A binder for this site on an immunity 8 family protein, from an unclassified Bradyrhizobium, faces a mixed chemical problem. Acidic side chains, which need polar partners when buried, lie among aromatic rings and nonpolar groups spread over strands, loops and helices.

Target sequence: MRATLKSLVPNDYPSLEQFTPDDEQNFGLWLTLDIGPADSDGAEIFQLLYCSPIWFHEHELGDGVRSGEHTVFTKIYDRHALVAFVESRVQACEGIDWHEIALKLSRLFHWEFDGYSPST

Starting nanobody (VHH): QVQLVESGGGSVQAGGSLRLSCVASGDILSIYRYGWFRQAPGKEREGVAALSVRSGFAYYADSVKGRFTVSLDNAKNTVYLQMNSLKPEDTALYYCAALVFTKRVGSRLDTEVYWGQGTQVTVSA

In silico complex, binder last:
Amino acid sequence: MRATLKSLVPNDYPSLEQFTPDDEQNFGLWLTLDIGPADSDGAEIFQLLYCSPIWFHEHELGDGVRSGEHTVFTKIYDRHALVAFVESRVQACEGIDWHEIALKLSRLFHWEFDGYSPST
Amino acid sequence: QVQLVESGGGSVQAGGSLRLSCVASGDILSIYRYGWFRQAPGKEREGVAALSVRSGFAYYADSVKGRFTVSLDNAKNTVYLQMNSLKPEDTALYYCAALVFTKRVGSRLDTEVYWGQGTQVTVSA
Repeated sequence: MRATLKSLVPNDYPSLEQFTPDDEQNFGLWLTLDIGPADSDGAEIFQLLYCSPIWFHEHELGDGVRSGEHTVFTKIYDRHALVAFVESRVQACEGIDWHEIALKLSRLFHWEFDGYSPST
Repeated sequence: QVQLVESGGGSVQAGGSLRLSCVASGDILSIYRYGWFRQAPGKEREGVAALSVRSGFAYYADSVKGRFTVSLDNAKNTVYLQMNSLKPEDTALYYCAALVFTKRVGSRLDTEVYWGQGTQVTVSA
């Protein structure tokens, strides 16, 4: 089974093309990704923070330890490089079924079922 | 706002079957996941099954895998839990849950959970 990226959209803008940071070296952008099997219309929801390290320091770090998981860093904003990176990582995820693929994707992207627990 | 109403609970002998129903109303187009949870006396609430609305894939706790089946009828906005080969340890109050994304500017999507009132399932030895 093979995965396909079906959409990649910033949470606060209609499309990635409609986002232009005021400072290309100091930006943060929350993204929602639809990823599903290549041979079906279905998709599951994944999320990613795309930001510069300066922005992460200013907006995501407090006084304690903070994990950087599900974050992709860049020095300078480049939406084409971001899309190429995400597509490459999605295409590298292979598996027997969708559940196996989604677990592999969850290593980089926050999966809607990530951390599923009987108590929540 | 989402409202959930469960039905179909009752008493059954071990080895029997029940089908639970959960009817969703309100802002149902924003629901991305349905879940079935249960709580036995003296225990914490645990997830039993979940269904991704957009993929149609179902996920199960190991304790019920192969015995329980979750499904969604989009036309009726009803999620079902078919419970087969029931055991006394399946005795619990069963809850339907609906998970909705909430959007806040400059943030990832958060999840809001809506709960039904619960329906009792009792399995006699």

Every structure and binding outcome here is a model's prediction, and none is an experimental measurement. Numbering runs sequentially along each chain and follows no antibody scheme. Each round makes swaps in the parent sequence, the best design so far.

## Round 1: position 54

Problem: What does R54H do in CDR2?

Solution: It comes out far behind in the prediction and is dropped. Arg54 forms a salt bridge with target Asp34, whereas the variant cannot be placed reliably. Histidine, shorter and mostly neutral, probably cannot replace that charge pair.

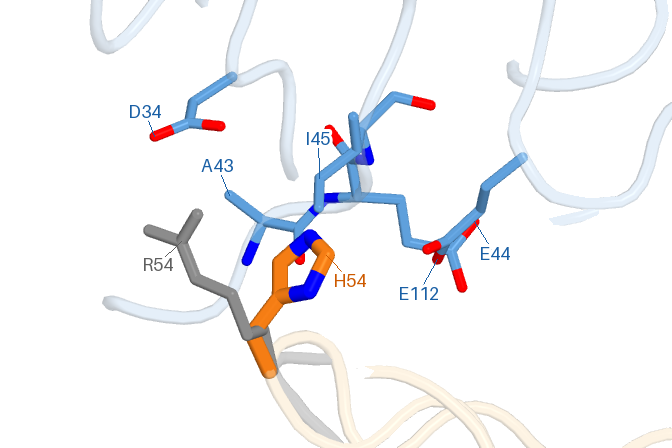
R54H laid onto the parent's pose, with the old side chain gray, the new one orange, and target residues including Asp34 and Glu44 blue. Dashes in these pictures mark polar contacts in a single prediction; only those that persist from model to model count as bonds in the text.

## Round 2: position 99

Problem: How does L99M in CDR3 fare?

Solution: The prediction puts it ahead, and it joins the parent sequence. Neither side chain touches the target steadily, but binder Tyr32 gains contact with target Ile45, and binder Lys103 with target Asp12. Flexible methionine may help indirectly by letting the loops settle.

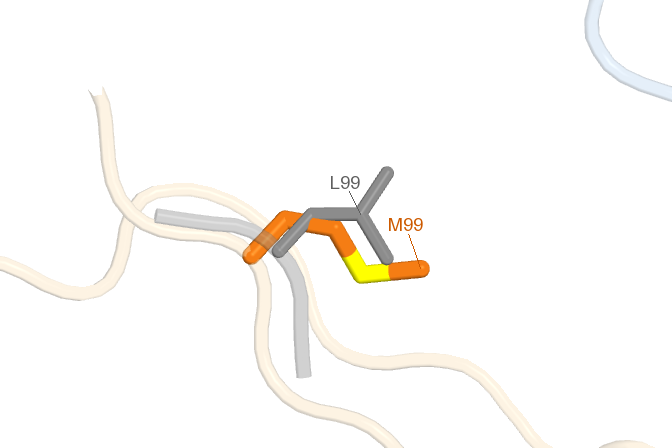
L99M, with no target residue near enough to draw.

## Round 3: position 107

Problem: What follows from S107G in CDR3?

Solution: This swap falls far behind in the prediction and is discarded. The backbone of Ser107 hydrogen-bonds to target Asn11, while the variant has no dependable pose. A second glycine beside binder Gly106 may leave the loop too mobile.

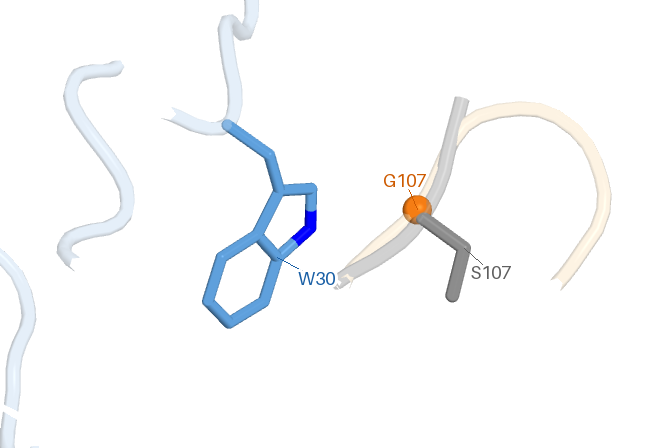
S107G beside target Trp30.

## Round 4: position 57

Problem: How does F57M in CDR2 compare?

Solution: It comes out far behind in the prediction, so Phe57 stays. Both side chains rest against target Pro37 and Trp98, so local contacts do not explain the gap. Elsewhere, binder Ala49 and Ala50 lose contacts with target Tyr116, and binder Lys103 loses packing against target Asn11, suggesting a wider shift.

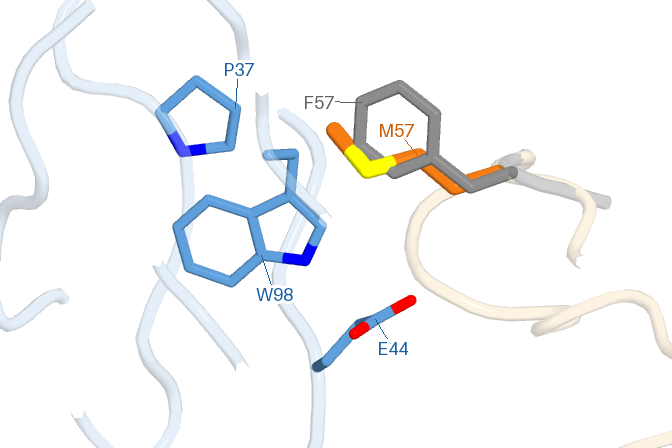
F57M with target Pro37, Glu44 and Trp98.

## Round 5: position 50

Problem: What is the effect of A50G in CDR2?

Solution: Glycine lands behind in the prediction and is not kept. The alanine methyl meets target Phe113 and Tyr116, but glycine makes no lasting contact, and the gains of round 2 disappear. Even a small nonpolar group seems useful beside these rings.

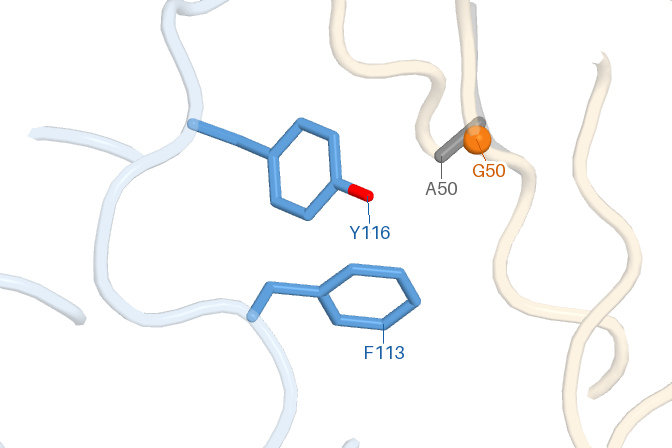
A50G with target Phe113 and Tyr116.

## Round 6: position 59

Problem: Where does Y59A in CDR2 leave the design?

Solution: It ends far behind in the prediction, so Tyr59 remains. Tyrosine hydrogen-bonds to target Glu44 and lies against target His99, Trp111 and Phe113, while alanine only grazes target Pro118. Backbone hydrogen bonds to target Ala43 and Tyr116 also vanish. A ring tipped with a hydroxyl apparently suits this aromatic and acidic patch.

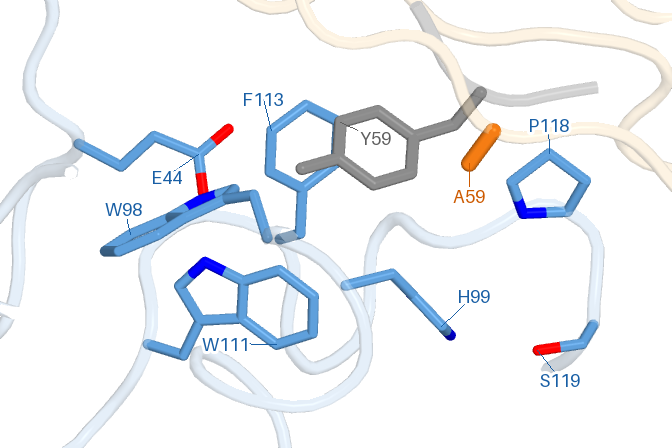
Y59A among target residues including Glu44, His99, Trp111 and Phe113.

## Round 7: position 55

Problem: What happens with S55G in CDR2?

Solution: The two come out about level in the prediction, and the parent sequence stands. Glycine gives up serine's hydrogen bond and packing with target Glu44 but keeps the backbone bond to target Ala43. New contacts may compensate: binder Phe57 reaches target Glu44, and binder Gly47 forms a backbone bond with target Pro118.

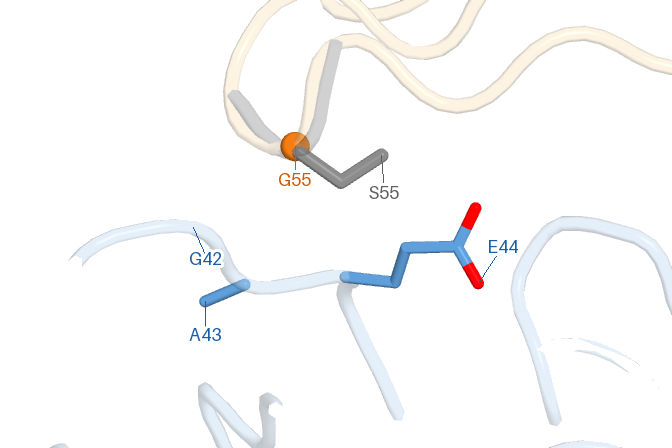
S55G with target Gly42, Ala43 and Glu44.

## Round 8: positions 32 and 109

Problem: How does Y32S/L109V, spanning CDR1 and CDR3, perform?

Solution: The pair comes out far behind in the prediction and is dropped. Tyr32 had leaned on target Ile45 and Glu112, and Leu109 on target Asn11 and Gln47. The variant finds no convincing pose, perhaps because both side chains shrink, though neither swap can be blamed alone.

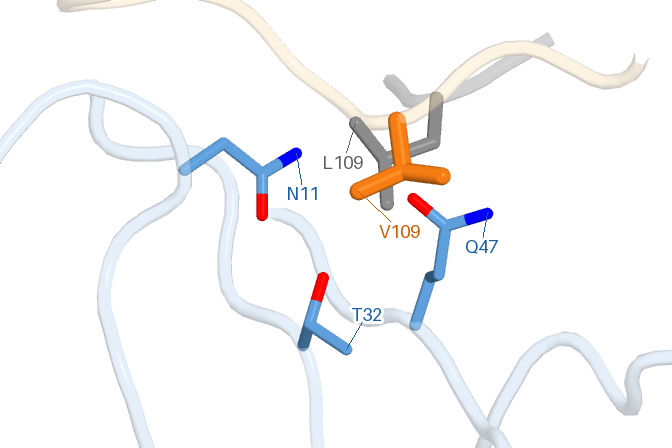
L109V laid onto the parent's pose, with target Asn11, Thr32 and Gln47.

## Round 9: positions 33 and 106

Problem: What comes of R33G/G106N, in CDR1 and CDR3?

Solution: Together they come out ahead in the prediction, and both are carried forward. Arg33 had hydrogen-bonded to the backbone of target Glu112 and pressed against target Phe113. Gly33 hardly reaches that ring, but binder Tyr32 takes over both roles, leaving target Ile45. Asn106 keeps the backbone bond to target Asp12 and adds one to target Trp30. Binder Ala49 and Ala50 release target Tyr116, with Ala50 now meeting target Pro118. This round cannot divide the credit between the swaps.

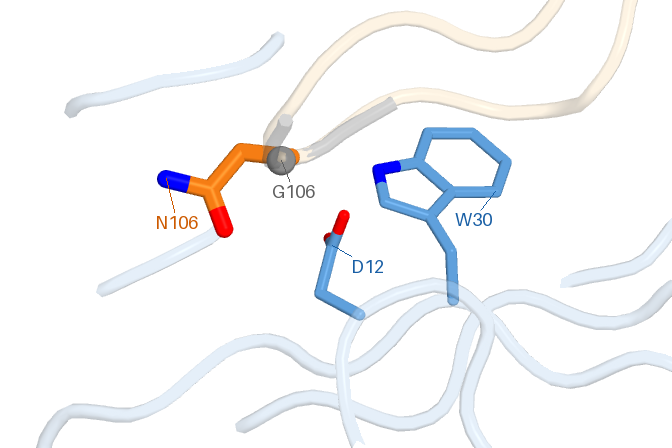
G106N with target Asp12 and Trp30.

## Round 10: position 109

Problem: How does L109Q in CDR3 compare?

Solution: It finishes roughly even in the prediction and is not adopted. Glutamine retains the backbone bond to target Gln47 but loses leucine's packing against target Asn11 and Gln47. Fresh contacts, from binder Arg54 to target Ala43 and binder Met99 to target Tyr116, may offset that.

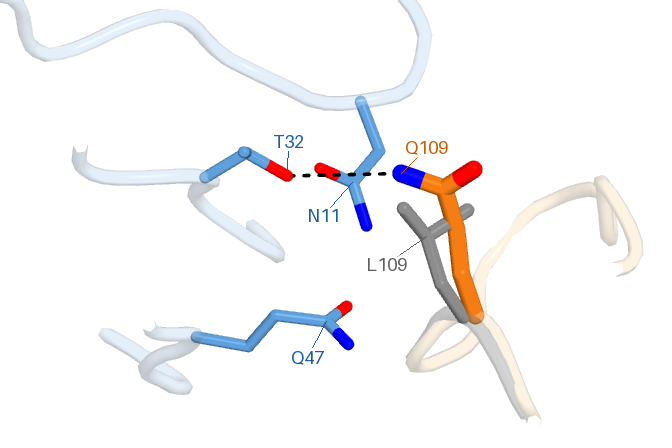
L109Q with target Asn11, Thr32 and Gln47.

## Round 11: position 59

Problem: What does Y59G in CDR2 do to the current parent sequence?

Solution: It puts the design behind in the prediction, and tyrosine stays. The hydrogen bond to target Glu44 and the aromatic packing give way to a faint touch on target Pro118, and binder Leu109 parts from target Asn11. As with alanine, the patch is probably left uncovered.

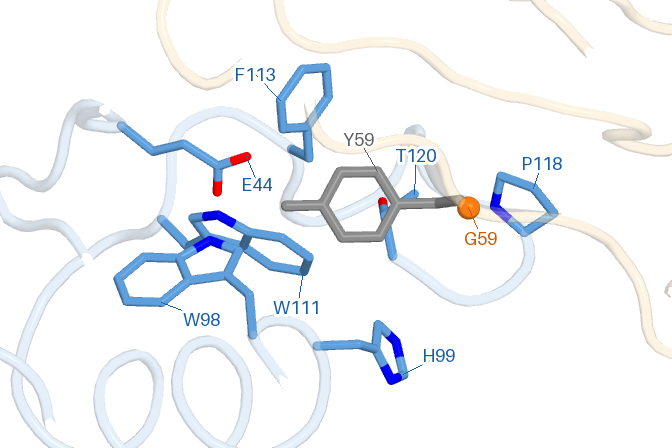
Y59G among target residues including Glu44, Trp111, Phe113 and Pro118.

## Round 12: positions 32 and 54

Problem: How does Y32K/R54Y, in CDR1 and CDR2, fare?

Solution: The prediction leaves it far behind, and neither swap is kept. Lys32 only brushes target Glu112 and Phe113, losing tyrosine's packing and hydrogen bond. Tyr54 packs against target Asp34, Ala43 and Ile45, but trades the salt bridge for a hydrogen bond. Binder Ser52 also loses its bond to target Glu112. Either swap, or both, could be responsible.

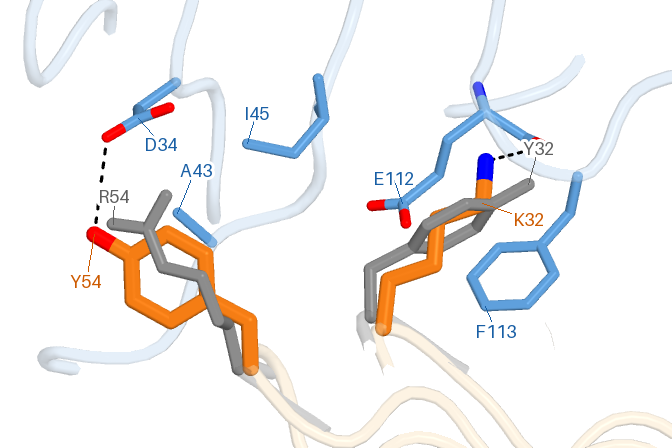
Y32K/R54Y with target Asp34, Ala43, Ile45, Glu112 and Phe113.

## Round 13: position 107

Problem: What does S107G in CDR3 do on this parent sequence?

Solution: This time it comes out ahead in the prediction and is adopted. Gly107 preserves the backbone bond to target Asn11, and binder Lys103 gains a salt bridge with target Asp12. Binder Asn106 loses its backbone bonds to the target, and binder Arg108 leaves target Gln47. Unlike in round 3, the preceding residue is asparagine, so one glycine may allow useful adjustment where two were too loose. The parents also differ at position 33.

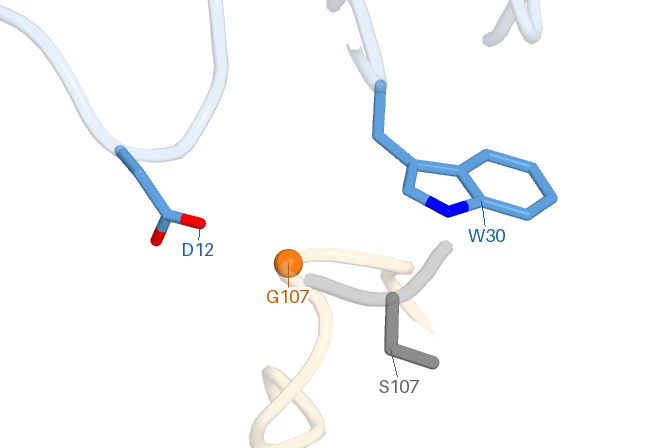
S107G with target Asp12 and Trp30.

## Round 14: position 106

Problem: What follows when N106G restores the starting residue in CDR3?

Solution: The design slips behind in the prediction, so Asn106 stays. Asparagine lightly touches target Asp12, Trp30 and Glu60, and glycine only Trp30. Binder Arg108 regains target Gln47, while binder Leu109 loses target Asn11. Such faint direct contacts suggest an effect on loop shape, again involving adjacent glycines.

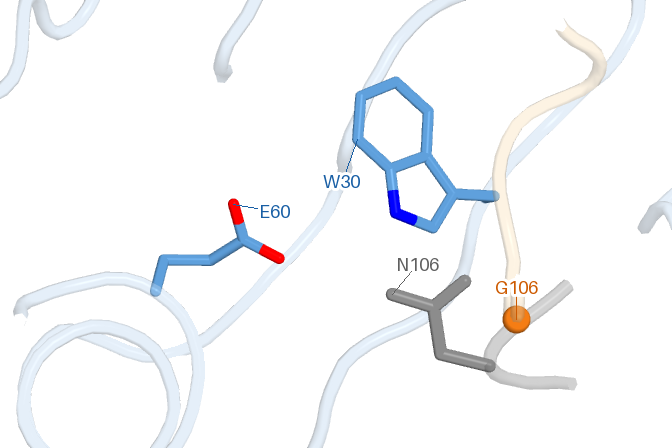
N106G with target Trp30 and Glu60.

## Round 15: positions 52 and 109

Problem: Where does S52R/L109N, in CDR2 and CDR3, end up?

Solution: It comes out far behind in the prediction and is discarded. Ser52 had nestled against target Glu44 and Phe113 while hydrogen-bonding to target Glu112, and Leu109 had met target Asn11 and Gln47. No trustworthy pose emerges. Arginine may be too bulky despite the nearby acids, but its effect is not isolated.

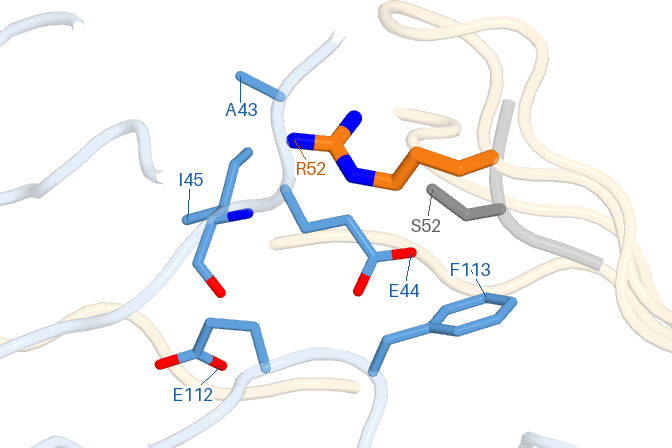
S52R among target residues including Glu44, Glu112 and Phe113.

## Round 16: position 108

Problem: What is the effect of R108N in CDR3?

Solution: Asparagine comes out behind in the prediction, so Arg108 remains. Both residues lie against target Trp30. The swap removes a positive charge near target Arg66 and restores the backbone bond from binder Asn106 to target Trp30. Both changes look helpful, so the contacts leave this result unexplained.

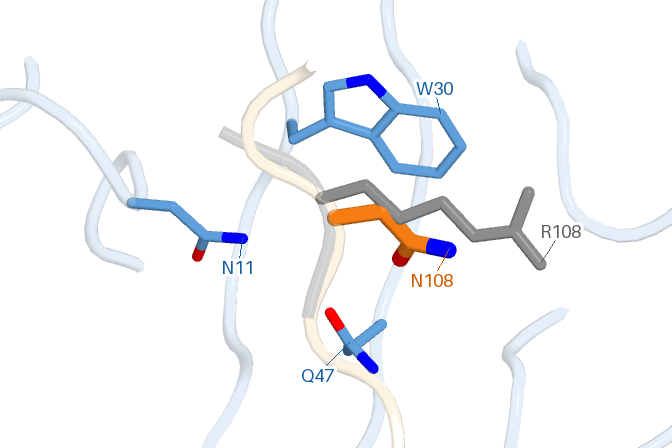
R108N with target Asn11, Trp30 and Gln47.

## Round 17: position 57

Problem: How does F57Q in CDR2 perform?

Solution: It draws about level in the prediction, leaving the parent sequence unchanged. Glutamine keeps contact with target Trp98 but loses target Pro37. A ring therefore seems dispensable in this background, although methionine fell far behind on an earlier parent.

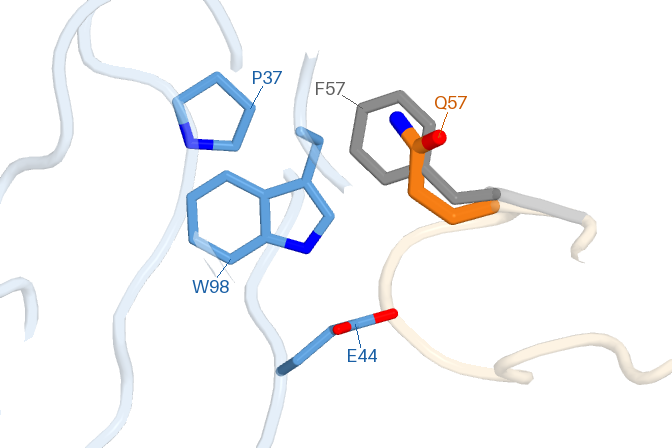
F57Q with target Pro37, Glu44 and Trp98.

## The resulting design

The best design carries R33G/L99M/G106N/S107G and comes out far ahead of the start in the prediction, with a confidently modelled interface.

Final sequence: QVQLVESGGGSVQAGGSLRLSCVASGDILSIYGYGWFRQAPGKEREGVAALSVRSGFAYYADSVKGRFTVSLDNAKNTVYLQMNSLKPEDTALYYCAAMVFTKRVNGRLDTEVYWGQGTQVTVSA

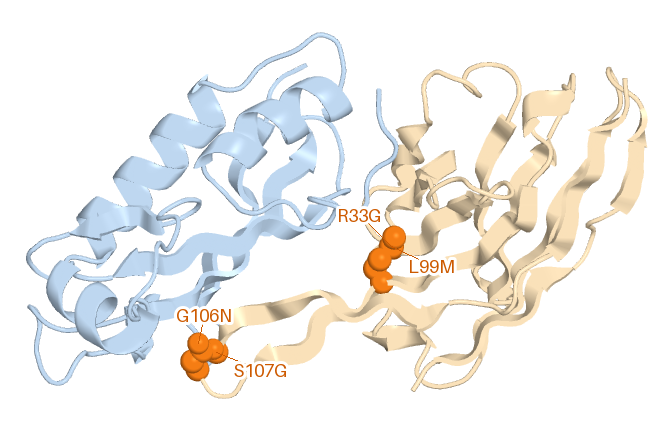
The final complex, with the target pale blue, the binder pale orange and side chains that differ from the start as orange spheres.

## What this target wants

In CDR2, the predictions favor tyrosine at 59 for target Glu44 and its aromatic neighbors, arginine at 54 for target Asp34, and alanine over glycine at 50. Small, polar Ser52 and aromatic Tyr32 in CDR1 appear suited to target Glu112 and Phe113, though each is changed only in paired swaps.

In CDR3, they favor methionine at 99, arginine at 108 against target Trp30, and asparagine followed by glycine at 106 and 107, an arrangement in which binder Lys103 pairs with target Asp12. Binder positions 55 and 109 tolerate glycine and glutamine respectively, with their backbone bonds intact.

The predictions argue against stripping the side chain from binder position 59, placing histidine at 54 or methionine at 57, and putting glycine at both 106 and 107.